# Reading a nanobody's interface with CutA

Target, the divalent-cation tolerance protein CutA from Micrococcales: MNDVVEVIVTGPPDFMQKLVETLIGERLIACGQLAPIMSTYRWQGAVENATEVRAILHTTRECSDLVMRRIQEEHPYEVPCILISPVMAGNSRYLAWVAQETHKGPSSS

Starting binder, a 115-residue nanobody: QVQLQESGGGLVQPGGSLRLSCAASGSLLSIKLVGWYRQPPGKQREWVATIYASGSTYYADSVKGRFAISRDNAKNTVYLQMNDLKPEDTAVYYCNARKGDLSSWGQGTQVTVSS

A model of the two together, with the target as the first chain:
Amino acid sequence: MNDVVEVIVTGPPDFMQKLVETLIGERLIACGQLAPIMSTYRWQGAVENATEVRAILHTTRECSDLVMRRIQEEHPYEVPCILISPVMAGNSRYLAWVAQETHKGPSSS
Amino acid sequence: QVQLQESGGGLVQPGGSLRLSCAASGSLLSIKLVGWYRQPPGKQREWVATIYASGSTYYADSVKGRFAISRDNAKNTVYLQMNDLKPEDTAVYYCNARKGDLSSWGQGTQVTVSS
């Protein structure tokens, strides 16, 4: 079993870009993949749409709780979409790279 | 705990401007982020804009380019400058301040844009 997880986050485009840059700079994630999306949901009997960005973040199980807390603390939405999924299998060199590029939790200093 | 009071709402014609204020009873220096939200008639409250302690700002697509959020730490106040107002901007506007897990809401100020 590898130690890599995917974190899915959606939100406003500019915020999502900055979030990914910050998390990479702090070595909390190894990679952030951004895609424009249209979210569709029901409200008061009508289908509503919103344009936003979905990010797929690759990190380790050890970092994932801290990543989620950082996103929750900084996300502008009241109830942001933040989901964590284990990676069942993948390219072994990629998985090793993810572990190499992330911390195993925050530094005490 | 931080208490918030919104002001500056009112009735305005399409194309007009308003500046909303969110006055805090405590220091904004300890607050990580402040956001403006709005609840249009018969709809859920939706995010409008956020300003962080760092000075970074973000906006919903529907208001980008028309609204500007700013903060004055000396006055413990966050502002929302609303320009080129449209009827769909009609809503009760709320500010929200977050500090860790704690969240404080104001009571809201009504903005009505009608011809």

The site on CutA includes the helical residues D14, F15 and K18, a helix carrying the acidic pair E73 and E74, and the following loop, H75 to E78. The nanobody meets it with its framework and its three variable loops, CDR1 to CDR3. Numbering is sequential along each chain and follows no antibody scheme. Every structure and outcome here is computed, and none is measured.

## The binder's loops around target E74

Is L33H/T50L/Y52E/R98L predicted to leave binding intact? Binder L33 and Y52 rest against target E74, and T50 grazes target P76. Y52 and R98 hydrogen-bond to the target backbone at E74 and H75, respectively.

Result: No, predicted binding is severely impaired, and no reliable pose emerges. A glutamate beside target E74 may be repelled, but any of the substitutions could contribute.

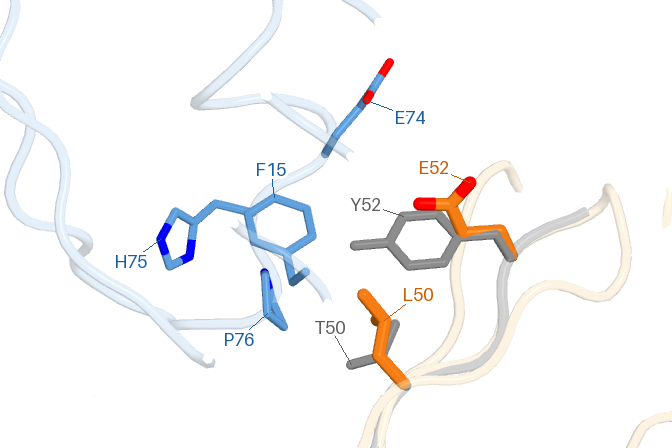
Y52E and T50L are overlaid on the earlier pose, with old side chains gray, new ones orange and target F15, E74, H75 and P76 blue. Here and below, any dashes link polar atoms that lie close in one sampled model; some don't hold up in repeat predictions, and the text doesn't count them.

Does Y52L/R98G outperform its parent, the best design so far, in modelled binding? Both original residues hydrogen-bond to the target's backbone.

Result: No, it underperforms badly and cannot be placed with confidence. Neither replacement has a side chain able to make those bonds, which may explain the loss.

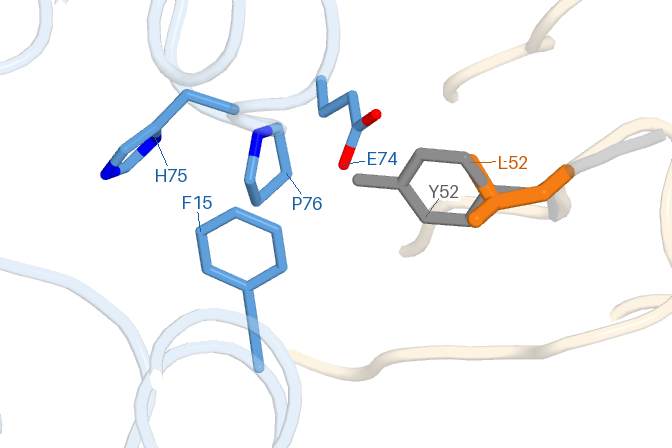
Y52L is overlaid on the parent's pose beside target F15 and E74 to P76.

Does K32D/L33K/Y52F/Y58H strengthen the binder's predicted hold? Binder K32 forms salt bridges with target E73 and E74, L33 and Y52 touch E74, and Y58 lies against target D14, F15 and K18.

Result: No, predicted binding gets much weaker, and the pose is uncertain. Possible causes include an aspartate facing the acidic pair and the loss of Y52's hydrogen-bonding hydroxyl.

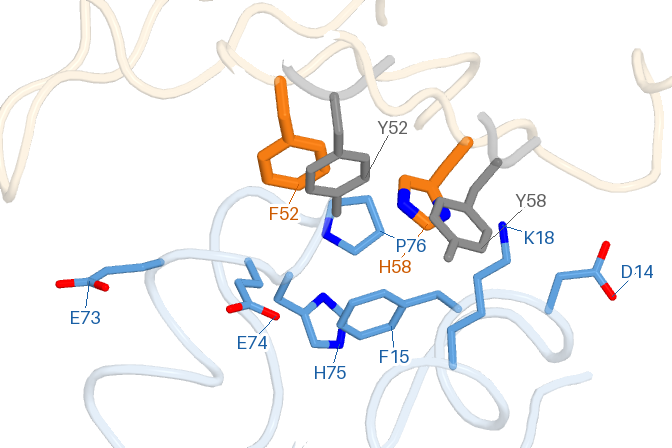
Y52F and Y58H appear with target D14, F15, K18 and E73 to P76.

Does L33F/Y52K preserve modelled binding? Binder L33 and Y52 both lean on target E74.

Result: No, modelled binding suffers greatly, leaving no dependable pose. Lysine complements the target's charge, but that may not make up for losing the tyrosine ring or crowding position 33.

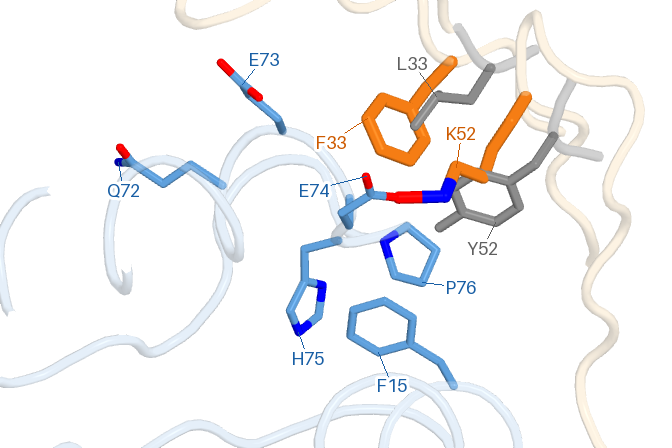
Y52K and L33F appear with target F15 and Q72 to P76.

Is it correct that L33K/S54D outperforms the parent in predicted binding? Binder L33 touches target E74, while S54 has no lasting contact.

Result: Yes, it outperforms the parent and takes its place. K33 still touches target E74 and adds hydrogen bonds to the backbone of E73 and H75. Meanwhile, binder K32 stops resting on E74, and R98 loses its bond to H75. Backbone carbonyls near a helix end suit lysine's positive tip, a plausible source of the gain, though S54D may contribute.

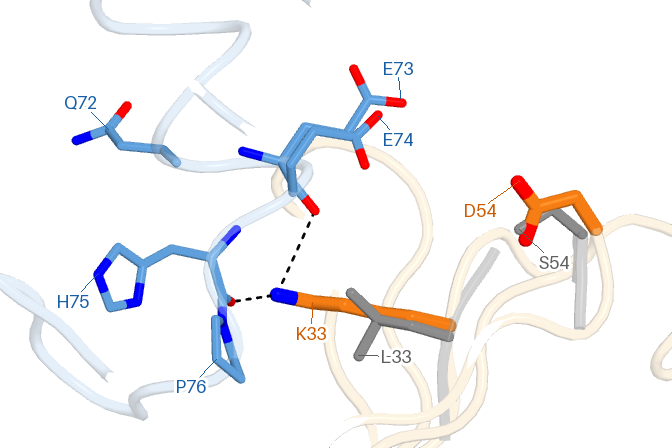
L33K and S54D appear with target Q72 to P76.

Does K32L/K33Y/Y52I/Y58F tighten the modelled grip? Binder K32 pairs with target E73, K33 and Y52 bond to the nearby backbone, and Y58 covers target D14, F15 and K18.

Result: No, the modelled grip is far weaker, with no trustworthy placement. Removing both positive charges along with Y52 probably leaves too little to complement the acidic patch.

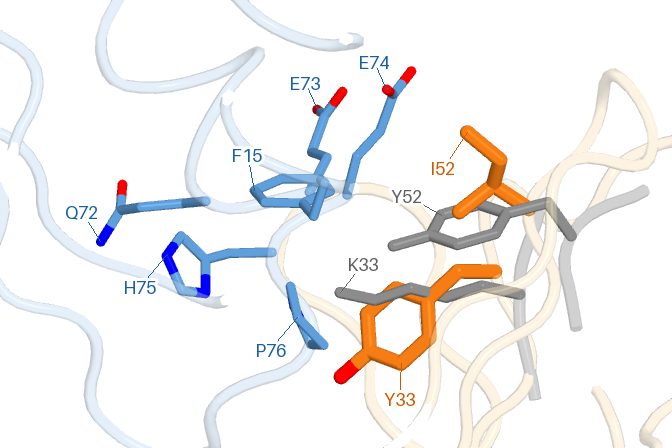
K33Y and Y52I appear with target F15 and Q72 to P76.

Is binding expected to survive K32P/K33P? Binder K32 makes a salt bridge with target E73, and K33 bonds to the backbone of E73 and H75.

Result: No, expected binding drops sharply, and the pose is unresolved. Proline cannot donate hydrogen bonds, and consecutive prolines may also distort CDR1.

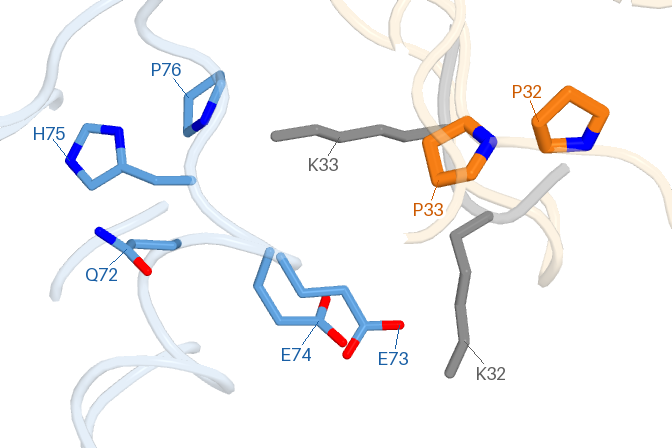
K33P and K32P are overlaid on the parent's pose beside target Q72 to P76.

Does K32R/K33P/Y52G/Y58A beat the parent in computed binding? The binder's lysines and Y52 engage target E73 to H75, while Y58 meets target D14, F15 and K18.

Result: No, it falls far short and finds no convincing pose. Arginine keeps a positive charge, but presumably cannot offset the loss of K33's bonds and both aromatic rings.

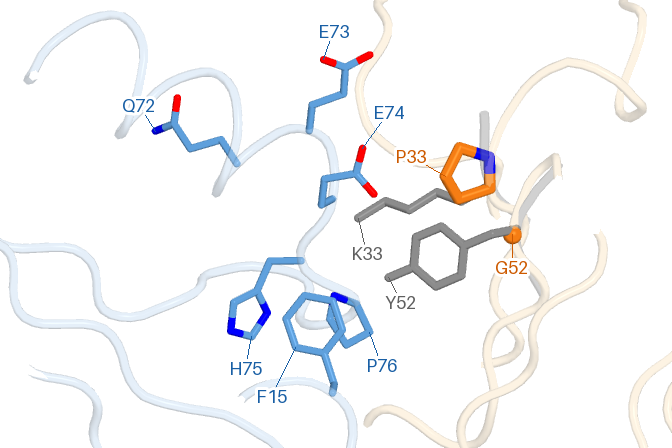
K33P and Y52G are overlaid on the parent's pose beside target F15 and Q72 to P76.

Does K33H/Y52N strengthen predicted binding? Between them, binder K33 and Y52 hydrogen-bond to the target backbone from E73 to H75.

Result: No, predicted binding is much weaker, and the placement is unreliable. Histidine and asparagine can donate hydrogen bonds, but may be too short to reach the same partners.

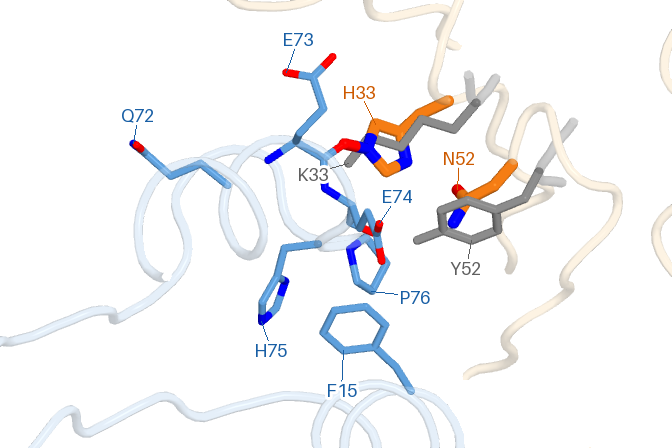
K33H and Y52N appear with target F15 and Q72 to P76.

## CDR2, its neighbours and the two target helices

Does T50S/Y58F leave modelled binding intact? Binder T50 brushes target P76, and Y58 sits against target D14, F15 and K18.

Result: Yes, modelled binding improves, and this variant becomes the parent. S50 and F58 keep the same contacts, so the hydroxyl at 58 appears dispensable. Nearby, binder D54 gains a salt bridge to target K18, and S56 settles against that lysine. The smaller side chains may let CDR2 sit closer, though neither substitution is tested alone.

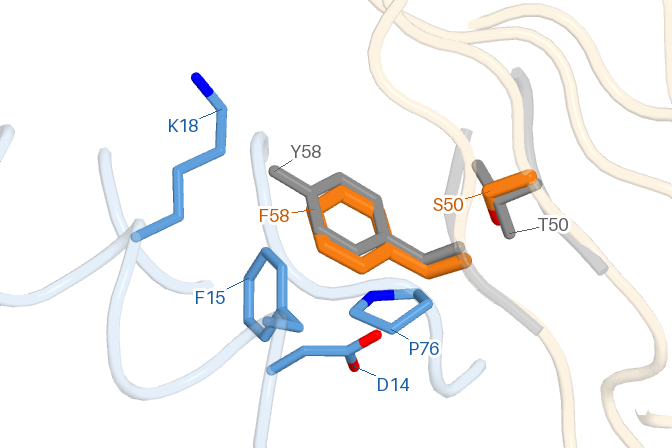
Y58F and T50S appear with target D14, F15, K18 and P76.

Is it correct that K32H/A53S/T57I/L102D outperforms the parent in predicted binding? In this parent, K32 forms salt bridges with target E73 and E74 but lies near the positive target R70. Binder A53, T57 and L102 make no persistent contact.

Result: Yes, it does better, and all these substitutions carry forward. H32 rests against target E73 and E74 and hydrogen-bonds to E74. A mostly neutral histidine may keep a polar contact while avoiding repulsion from R70. The other new residues still lack steady contacts, but could help indirectly.

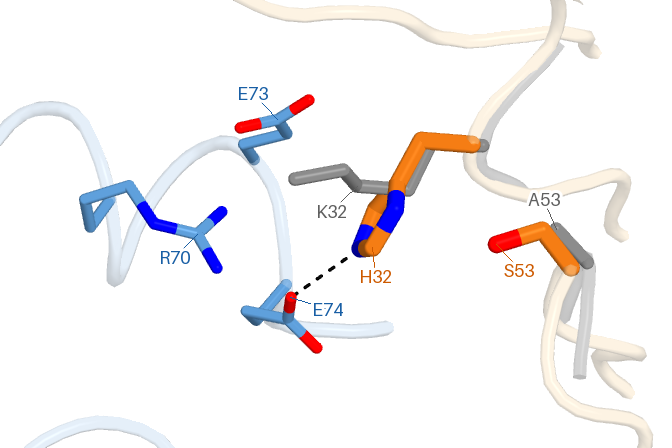
K32H and A53S appear with target R70, E73 and E74.

Does Y52D/S56N strengthen the computed hold? Binder Y52 now lies against target F15 and E74 and bonds to the E74 backbone, while S56 touches target K18.

Result: No, the computed hold is far weaker. D52 has no stable contact, and N56 only grazes K18. Binder H32 loses its contacts with target E73 and E74, although R98 regains its bond to the H75 backbone. A short acid replacing the ring probably leaves a gap and repels E74.

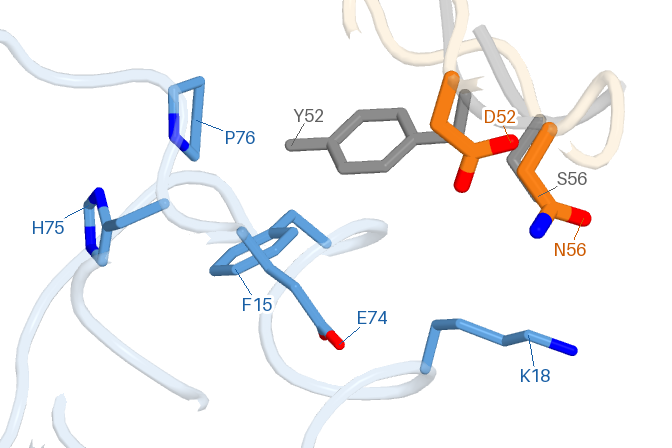
Y52D and S56N appear with target F15, K18 and E74 to P76.

Does Y52F/D54E/S56G/F58L keep predicted binding intact? Binder Y52 bonds to the backbone of target E74, D54 and S56 engage target K18, and F58 covers target D14, F15 and K18.

Result: No, predicted binding is badly impaired, with no clear pose. These modest-looking substitutions remove a hydroxyl and reshape the surface facing K18, and their costs may add up.

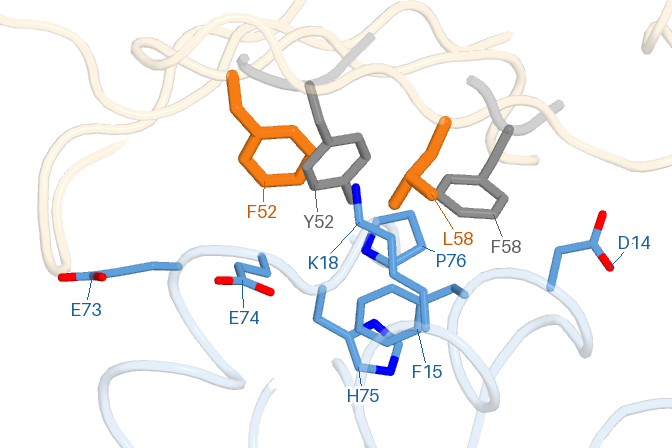
F58L and Y52F appear with target D14, F15, K18 and E73 to P76.

## CDR3 at target E73, and the adjoining loops

Does F58D/R98K outperform the parent in modelled binding? Binder F58 contacts target D14, F15 and K18, and R98 now leans on target E73.

Result: No, it does far worse and yields no reliable placement. Aspartate gives up the ring's broad surface and may repel target D14, though R98K could also matter.

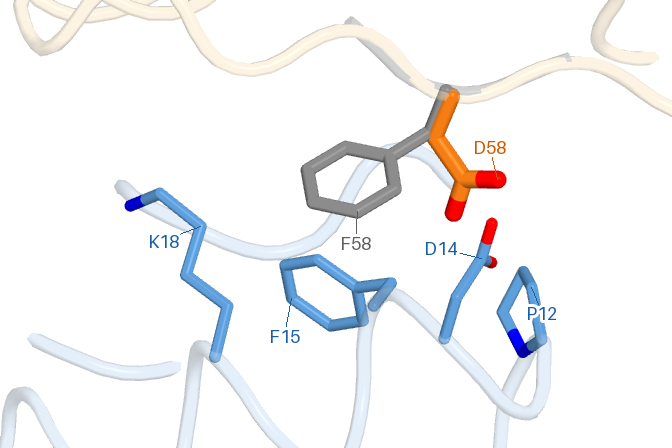
F58D is overlaid on the parent's pose beside target P12, D14, F15 and K18.

Is H32Y/K33R/F58I/R98N expected to strengthen binding? Binder H32, K33 and R98 gather around target E73 to H75, while F58 rests on the helix carrying target F15.

Result: No, expected binding weakens greatly, and the pose is in doubt. Larger CDR1 side chains may fit poorly, and branched isoleucine may be a poor stand-in for a flat ring.

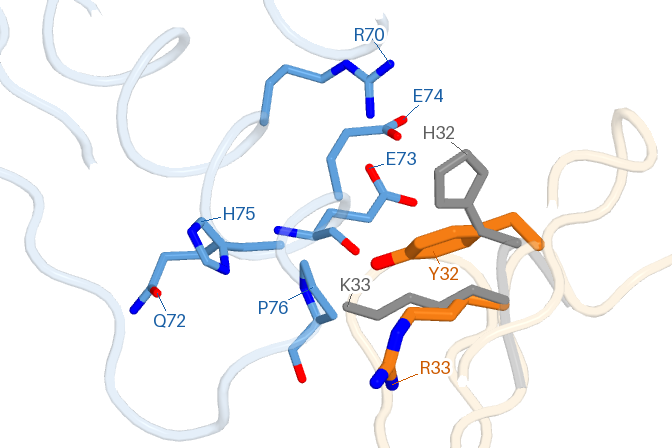
K33R and H32Y are overlaid on the parent's pose beside target R70 and Q72 to P76.

Does K33N/S56Y/F58W/R98L preserve computed binding? Binder K33 bonds to the backbone of target E73, E74 and H75. S56 and F58 meet the helix carrying target K18, and R98 touches E73.

Result: No, computed binding is heavily impaired, and no pose is convincing. Asparagine lacks lysine's reach and charge, while the bulkier rings may crowd the helix.

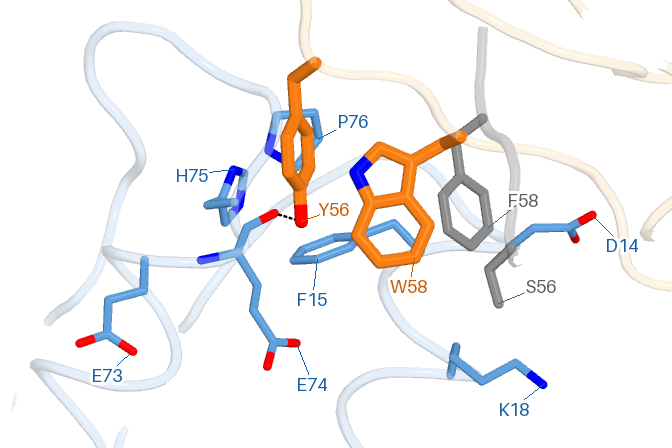
F58W and S56Y appear with target D14, F15, K18 and E73 to P76.

Is it correct that S50F/G100H outperforms the parent in predicted binding? Binder S50 skims target P76, and the backbone of G100 hydrogen-bonds to target E73.

Result: No, performance is on par, and the parent stays. F50 rests against P76, while H100 keeps the backbone bond and adds another hydrogen bond to E73. The contacts do not explain why these additions bring no clear gain.

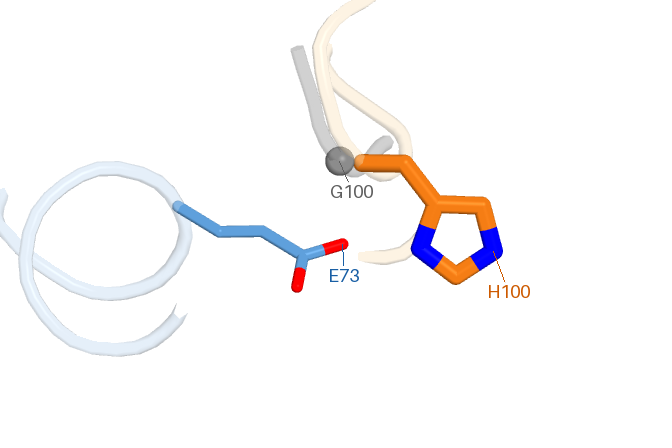
G100H appears with target E73.

## The interface as a whole

The best design carries K32H/L33K/T50S/A53S/S54D/T57I/Y58F/L102D. Its predicted binding is far better than that of the start, and its interface is modelled with moderate confidence.

Final binder: QVQLQESGGGLVQPGGSLRLSCAASGSLLSIHKVGWYRQPPGKQREWVASIYSDGSIFYADSVKGRFAISRDNAKNTVYLQMNDLKPEDTAVYYCNARKGDDSSWGQGTQVTVSS

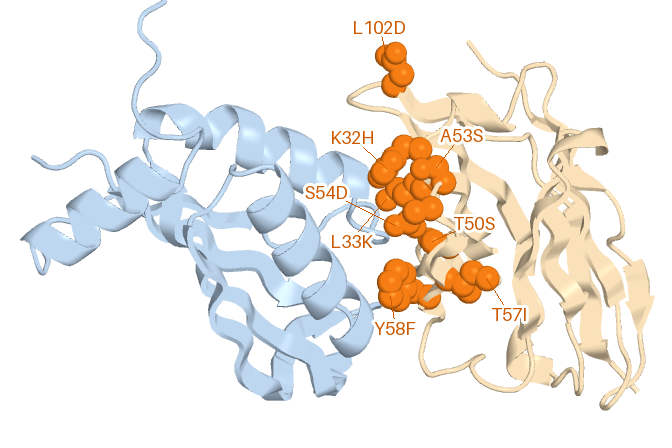
The final complex shows the target in pale blue and the binder in pale orange, with side chains that differ from the start as orange spheres.

What does CutA want from a binder? Along target E73 to H75, the predictions favor hydrogen-bond donors that reach the backbone: lysine at binder position 33 and tyrosine at 52. Every variant replacing Y52 fares far worse, even with phenylalanine, although none changes it alone. Histidine suits position 32, near both the acidic pair and target R70.

Against target D14, F15 and K18, the predictions favor phenylalanine at 58, with aspartate at 54 and serine at 56 engaging K18. Binder R98 and the backbone of G100 meet target E73, and position 50 tolerates both small and aromatic side chains.

The framework also carries the interface through residues left unvaried here. Binder Y37, R45, W47 and W105 engage target P76 to E78, while binder K43 and Q44 lie by target W43 and Q44.

The predictions argue against acids at binder positions 32, 52 and 58, prolines at 32 and 33, non-aromatic residues at 58, and replacing R98. Each of these warnings rests on combined substitutions, so individual effects remain inferences.